# Nanobody mutations at a mixed aromatic and charged site on a DUF3368 protein

A tryptophan set in a helix is the most distinctive residue of the site examined here, on a DUF3368 domain-containing protein from Chloroflexota. The target sequence may represent only one domain of that protein. The binder was a 114-residue nanobody (VHH). All structures and effects described here came from computation, and none was checked by experiment.

Target: MSRRWVLNASPVIILAKINHAWLFKKLADEVIMPQAVAEEINVGPPHDNAVSLLKKGYFQIIDEFNILPEIIAWDLGKGETAVLSYVYANPKWTAILDDGLARKCAKSFLLSVKGTLGIVLLAKKHGIIPSASDVLHGLKQVDYRIDDKVIEKALWKTVGEAWKS

Starting nanobody: QVQLVESGGGLVQVGGSLRLSCVVSGSVFSLGRVGWYRQAPGKRREMVADIYGEDITFYAGSVKGRFTISRDNAKKTSYLQMNNVKPEDTGVYYCRLDAISAYWGQGTQVTVSS

Computed backbone of the complex, before any changes:
Amino acid sequence: MSRRWVLNASPVIILAKINHAWLFKKLADEVIMPQAVAEEINVGPPHDNAVSLLKKGYFQIIDEFNILPEIIAWDLGKGETAVLSYVYANPKWTAILDDGLARKCAKSFLLSVKGTLGIVLLAKKHGIIPSASDVLHGLKQVDYRIDDKVIEKALWKTVGEAWKS
Amino acid sequence: QVQLVESGGGLVQVGGSLRLSCVVSGSVFSLGRVGWYRQAPGKRREMVADIYGEDITFYAGSVKGRFTISRDNAKKTSYLQMNNVKPEDTGVYYCRLDAISAYWGQGTQVTVSS
Repeated sequence: MSRRWVLNASPVIILAKINHAWLFKKLADEVIMPQAVAEEINVGPPHDNAVSLLKKGYFQIIDEFNILPEIIAWDLGKGETAVLSYVYANPKWTAILDDGLARKCAKSFLLSVKGTLGIVLLAKKHGIIPSASDVLHGLKQVDYRIDDKVIEKALWKTVGEAWKS
Repeated sequence: QVQLVESGGGLVQVGGSLRLSCVVSGSVFSLGRVGWYRQAPGKRREMVADIYGEDITFYAGSVKGRFTISRDNAKKTSYLQMNNVKPEDTGVYYCRLDAISAYWGQGTQVTVSS
């Protein structure tokens, strides 16, 4: 099955901080970013790695689709609203986002969703990276906030790696 | 401990070819970006090429079409193939690994002579 991902800002920013944004293109066959997400990323510092990748034309940007009132009602960020509106209208696509409320919104509409943790685990499962725990330690050093218990359980269950917090 | 060692530099004739190598010790090679930079005497160090993952590459305009960056993750090695070299390519070439932190090699001299 072909993987089709719509990117929100948080996974792009955090993976770019450790120079792992290439995982998106390695793991998915089609990768797109809503203009609203690109605008959110561009508010960041000029030296931000994600901003640099945008300037290089690394991501395919889209902006011609409907923003849905049903999703606006969840009072999410503009980027999250755009990502979920797109996936709602295009259900073969997966929303790539981390925010808890945005993930609850996706679940309520039965939309496909994957977060940064899931991407790292998928990369290890497919042999794209030699250690998921090393990447996750790197992310925590650049302020990726996730419960160590969640990481420990997910690493063990999916790829059989131990977690040293 | 992460160490980067460049090799393959030397004297090359204008229009000739040279292949630089950068061997990375330690477990971090596959985690990030590898870049090649160069510094001519009296000038700032400038980016020449970089590679993300296995095959996503970017080049400075001055070398586009002449230089090719690649990497072999199994050998923890990055390569810079330099073709059709020009006098302005003379300088010290450095590899850089960007993962969580930045790591630099010590550099290898490339001298282009006519």

Residues were numbered sequentially along each chain, without an antibody numbering scheme. Each round mutated the running best nanobody and was compared with it.

## 1. L31F + I56F

L31 in CDR1 and I56 in CDR2 had no assignable contacts, because the starting design lacked a reliable pose. Replacing both with phenylalanine was predicted to be strongly beneficial, and the variant became the running best. The backbone of F31 hydrogen-bonded to target W22, while F56 lay against target K56, G57 and Y58. Broad aromatic rings probably suited this surface, although neither mutation was isolated.

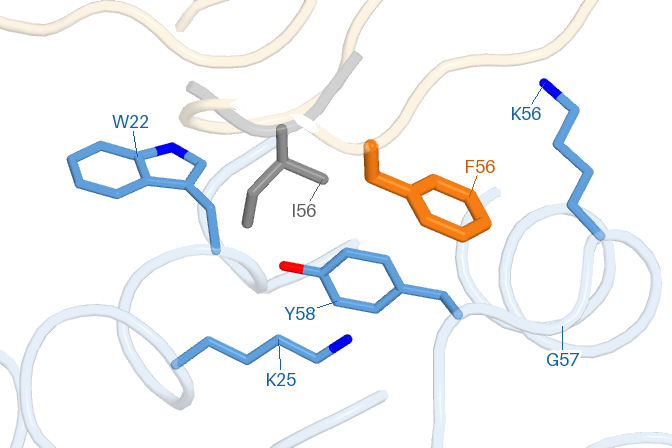
I56F near target K56, G57 and Y58, with the old side chain gray, the new one orange and target residues blue. Only one of the repeated predictions is pictured each time, with dashes for its possible hydrogen bonds; only those that persist from model to model count as bonds in the text.

## 2. Y52D + D98I + A99D

Y52 in CDR2 packed against target N19, A21, W22, L53 and Y58 and hydrogen-bonded to the A21 backbone. In CDR3, D98 touched target N19, and the backbone of A99 hydrogen-bonded to it. The predicted effect was strongly negative, and no dependable pose remained. A short, charged aspartate was probably a poor substitute for a ring among largely nonpolar neighbors.

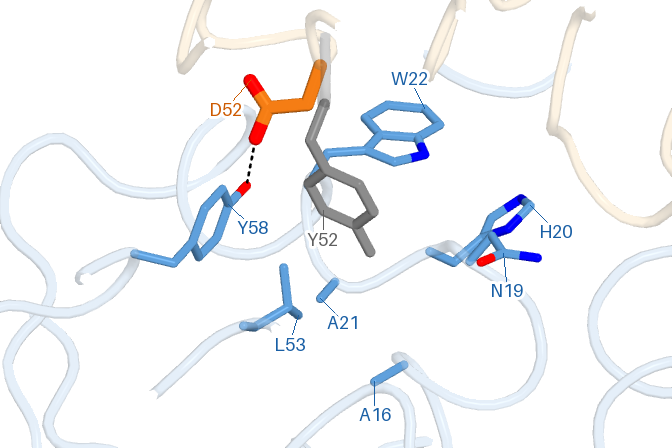
Y52D with target N19, A21, W22, L53 and Y58.

## 3. S30D + D98G + A99S

S30 in CDR1 formed a hydrogen bond with target H20, while D98 and A99 met target N19. The combination was predicted to be highly deleterious. The model could no longer place the nanobody with confidence, perhaps because neighboring polar contacts were disturbed together.

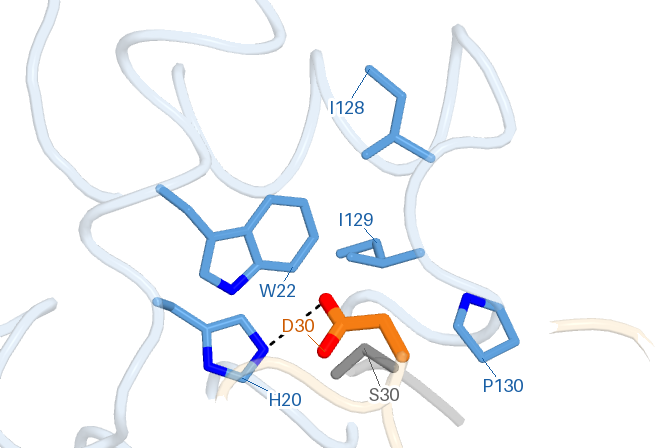
S30D with target H20, W22 and P130.

## 4. F29A + Y52F + D98P

F29 in CDR1 rested on target P130, Y52 occupied its site beside target W22, and D98 touched target N19. A large negative effect was predicted, with no reliable pose. Phenylalanine lacked the hydroxyl that probably bonded to the target A21 backbone, but the lost ring at 29 or the proline in CDR3 could equally have been responsible.

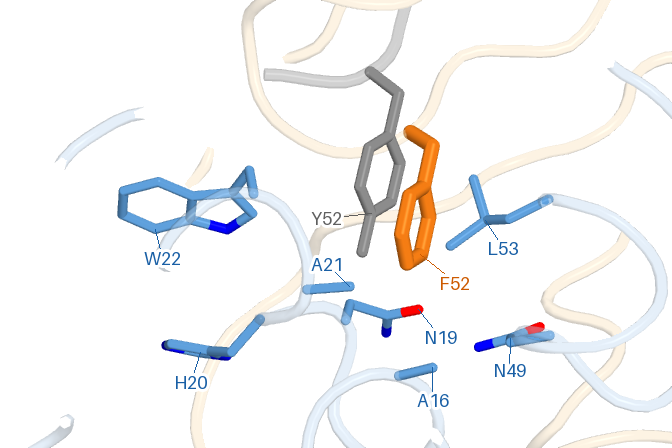
Y52F with target N19, A21, W22 and L53.

## 5. T57P + A102S

Neither T57 in CDR2 nor A102 in CDR3 touched the target consistently. The pair was predicted to be beneficial and was carried forward. The new residues also made no persistent contact. Elsewhere, binder I100 gained packing against target H20, and F31 lost its backbone hydrogen bond to target W22. The contacts did not clearly explain the gain, though proline may have restrained CDR2.

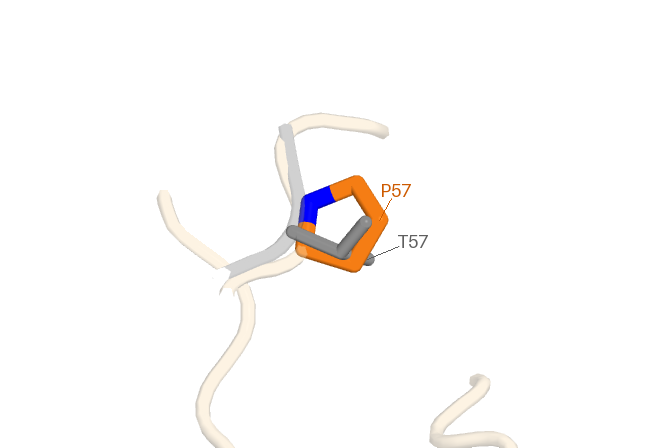
T57P, with no target residue close enough to be drawn.

## 6. F29M + Y52V + D98L

F29 covered target P130 and Y52 held its broad set of contacts, while D98 now only grazed target N19. The predicted effect was strongly negative. L98 packed against target N19, but M29 scarcely reached P130 and V52 retained only Y58. Binder F31 and I100 also lost their packing on target W22 and H20, respectively. Valine was probably too small to replace the tyrosine.

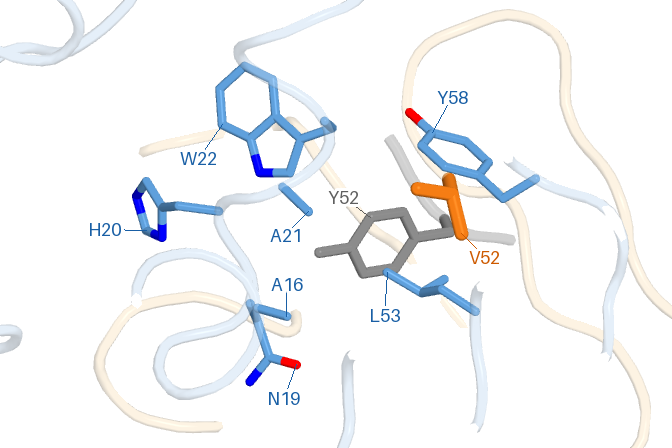
Y52V with target A21, W22, L53 and Y58.

## 7. V28T + E54D

V28 in CDR1 had no stable contact, and E54 in CDR2 formed a salt bridge with target K26. These mutations were predicted to be neutral and were not retained. T28 made no lasting contact either, and F31 lost its packing on target W22. D54 kept the salt bridge, suggesting that either acidic side chain could reach the lysine.

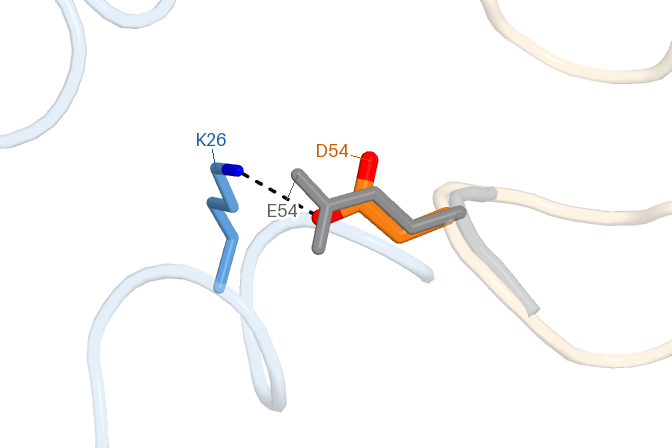
E54D with target K26.

## 8. F31M + Y52W

F31 and Y52 both packed against target W22, with Y52 also bonded to the target A21 backbone. The variant was predicted to be severely deleterious. M31 still touched target W22, but W52 contacted only N19 and L53 and lacked the hydrogen bond. Binder I100 lost target H20. The larger indole apparently could not reproduce the fit of tyrosine.

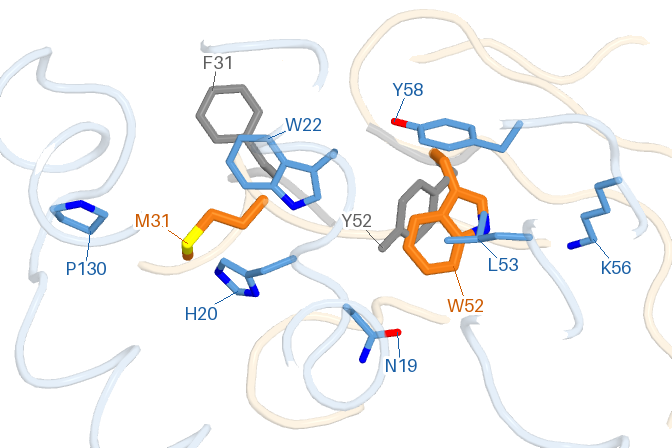
Y52W and F31M with target N19, W22, L53 and Y58.

## 9. F29Y + Y52R + F56W

The three original rings contacted target P130 (F29), the patch around target W22 (Y52), and target K56, G57 and Y58 (F56). The prediction was strongly negative, leaving no trustworthy pose. Arginine may have been unsuited to a largely nonpolar patch near target lysines, and the other two rings were also enlarged.

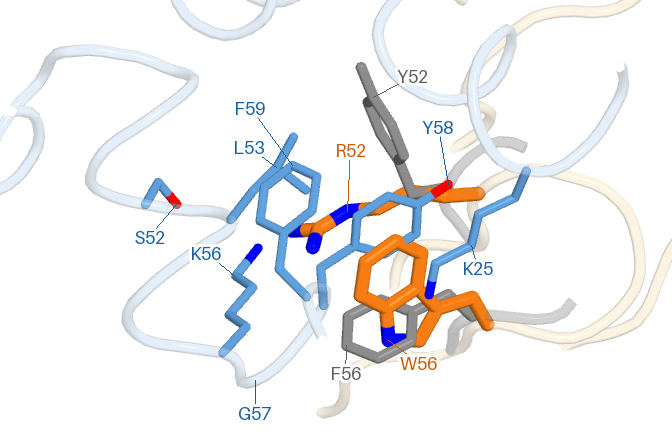
Y52R and F56W, laid onto the earlier design's pose, with target L53, K56, G57 and Y58.

## 10. Y52R + G53D

Y52 lay against target W22 and its neighbors, while the adjacent binder G53 just brushed W22. This pair was predicted to be highly deleterious, and the pose became uncertain. Two charges beside the tryptophan were probably costly, and losing glycine may have strained the loop.

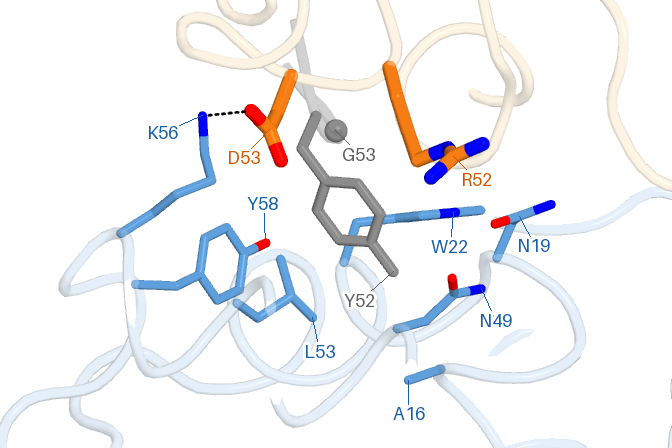
Y52R and G53D with target N19, W22, L53 and Y58.

## 11. Y52W + F56L + A99P

Y52 and F56 shared target Y58 as a packing partner, and the backbone of A99 bonded to target N19. The predicted effect was large and negative, with no credible pose. Proline has no backbone NH and may have removed that bond, compounding the changes to both CDR2 rings.

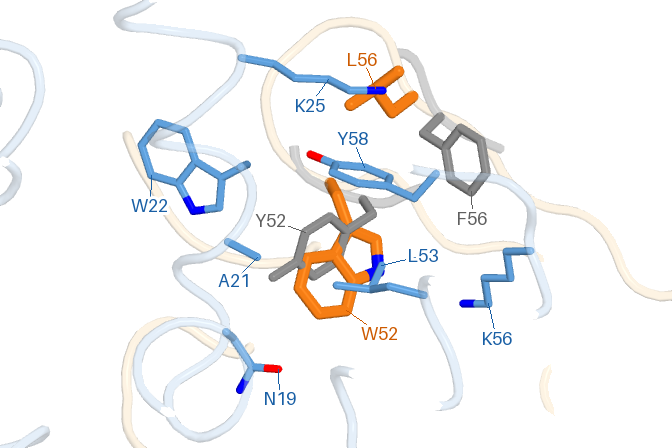
Y52W and F56L with target A21, W22, K56 and Y58.

## 12. G32R + R33Y + Y52V

In CDR1, G32 lightly touched target N19 and W22, and R33 sat near the like charge of target K56. Y52 packed beside target W22. Together, the mutations were predicted to be strongly deleterious, and no reliable pose emerged. Any relief of charge repulsion was probably outweighed by added bulk at 32 or the missing ring at 52.

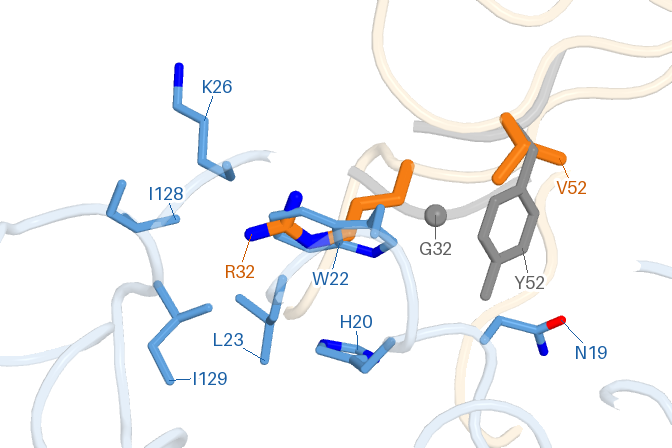
Y52V and G32R, laid onto the earlier design's pose, with target N19, H20 and W22.

## 13. F31Y + G32R + E54N

F31 rested on target W22, G32 skimmed target N19 and W22, and E54 paired with target K26. A strongly negative effect was predicted, and the nanobody had no well-defined placement. Asparagine could not form the salt bridge, and arginine may have crowded the space left by glycine.

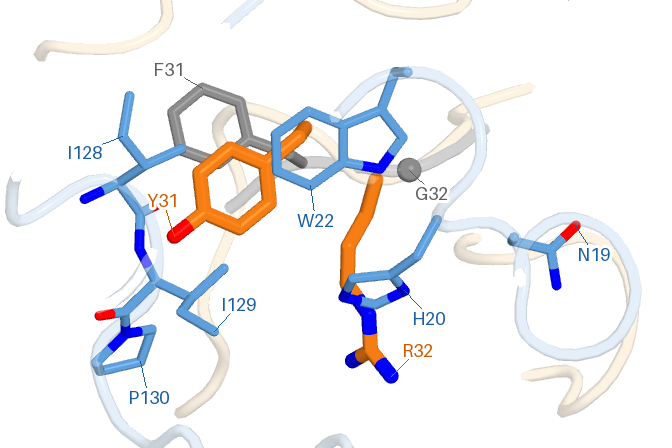
F31Y and G32R, laid onto the earlier design's pose, with target N19, W22 and I128.

## 14. F29V + Y52M + F56M

F29 contacted target P130, while Y52 and F56 covered the surface from target W22 to Y58. Removing all three rings was predicted to be highly deleterious. V29 touched target D134 instead. M52 kept target W22, L53 and Y58 but lost the hydrogen bond, and M56 kept only Y58. F31 also came away from target W22. Hydrophobicity alone apparently did not substitute for aromatic shape.

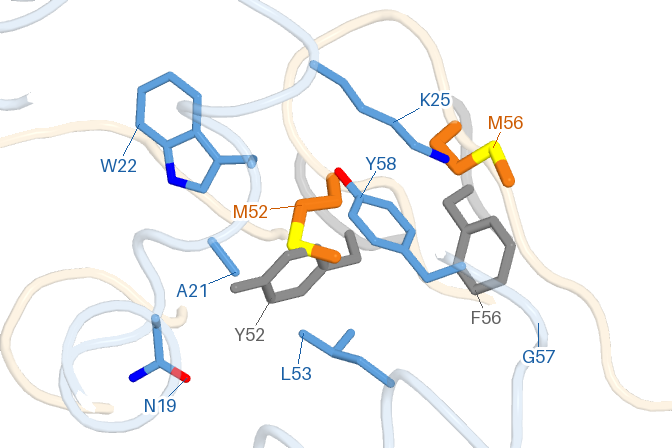
Y52M and F56M with target W22, L53, G57 and Y58.

## 15. F31L + I100R

F31 packed against target W22, and I100 in CDR3 against target H20, D134 and V135. The predicted effect was strongly negative. L31 still touched target W22, while R100 hydrogen-bonded to the target D134 backbone and packed on D134 and G138, leaving H20 and V135. The new bond may not have compensated for poorer nonpolar packing at either position.

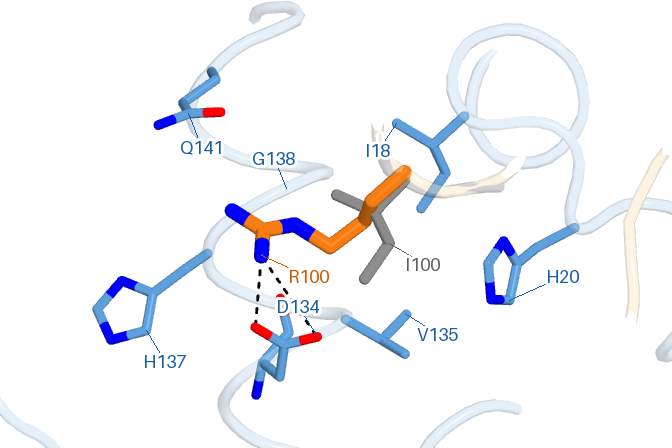
I100R with target H20, D134, V135 and G138.

## 16. V28T + G32N + R33P

V28 had no persistent contact, G32 grazed target N19 and W22, and R33 lay close to target K56. This combination was predicted to be beneficial and became the running best. T28 packed on target P130, N32 lightly touched H20 and W22, and P33 packed on N19 and W22. Binder F31 gained target I128, while Y52 lost target N19 and I100 lost target H20. Exchanging a repulsive charge for a compact ring plausibly helped, although no mutation was isolated.

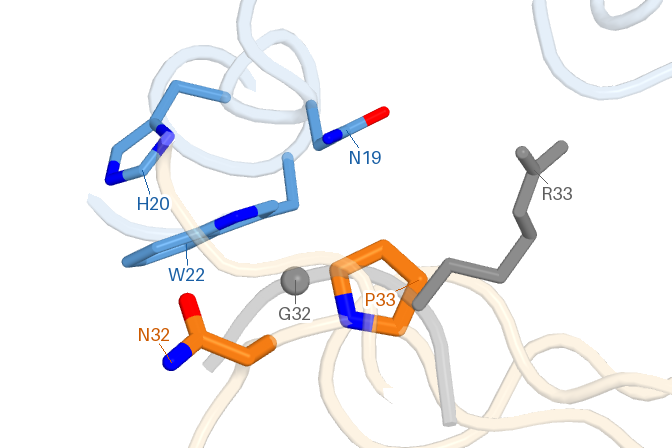
R33P and G32N with target N19, H20 and W22.

## The final design and what the target favored

The round 16 variant was the best overall, carrying V28T + L31F + G32N + R33P + I56F + T57P + A102S. It was predicted to be a large improvement on the start, with a confidently modelled interface.

Final nanobody: QVQLVESGGGLVQVGGSLRLSCVVSGSTFSFNPVGWYRQAPGKRREMVADIYGEDFPFYAGSVKGRFTISRDNAKKTSYLQMNNVKPEDTGVYYCRLDAISSYWGQGTQVTVSS

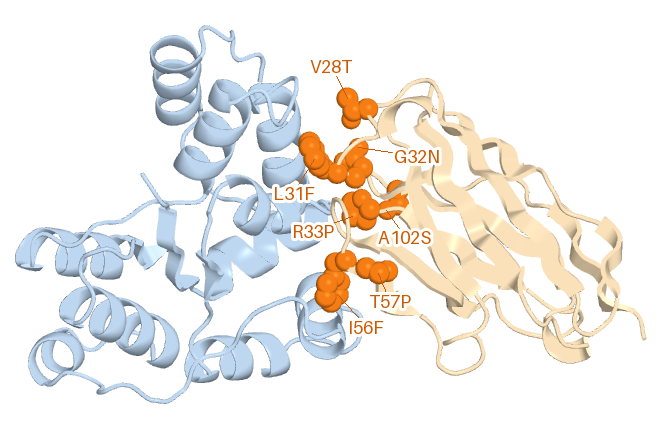
The final complex, with the target pale blue, the nanobody pale orange and side chains differing from the start as orange spheres.

The predictions favored rings around target W22, supplied by binder F31, P33 and Y52. Tyrosine at 52 combined packing on target A21, W22, L53 and Y58 with a hydrogen bond to the A21 backbone. Every variant replacing it fared far worse, although each carried other mutations. Phenylalanine at 56 extended the packing across target K56, G57 and Y58, and binder F58 also lay against K56.

Acidic residues suited the target lysines, with binder D50 pairing with K56, and glutamate or aspartate at 54 with K26. In CDR3, D98 and the A99 backbone met target N19, while nonpolar I100 packed on target D134 and V135. In CDR1, the small T28 reached target P130.

With the caution that mutations were never tried singly, the predictions argued against replacing the interface aromatics, introducing arginine at 32, 52 or 100, altering D98 and A99, or leaving a positive charge near target K56.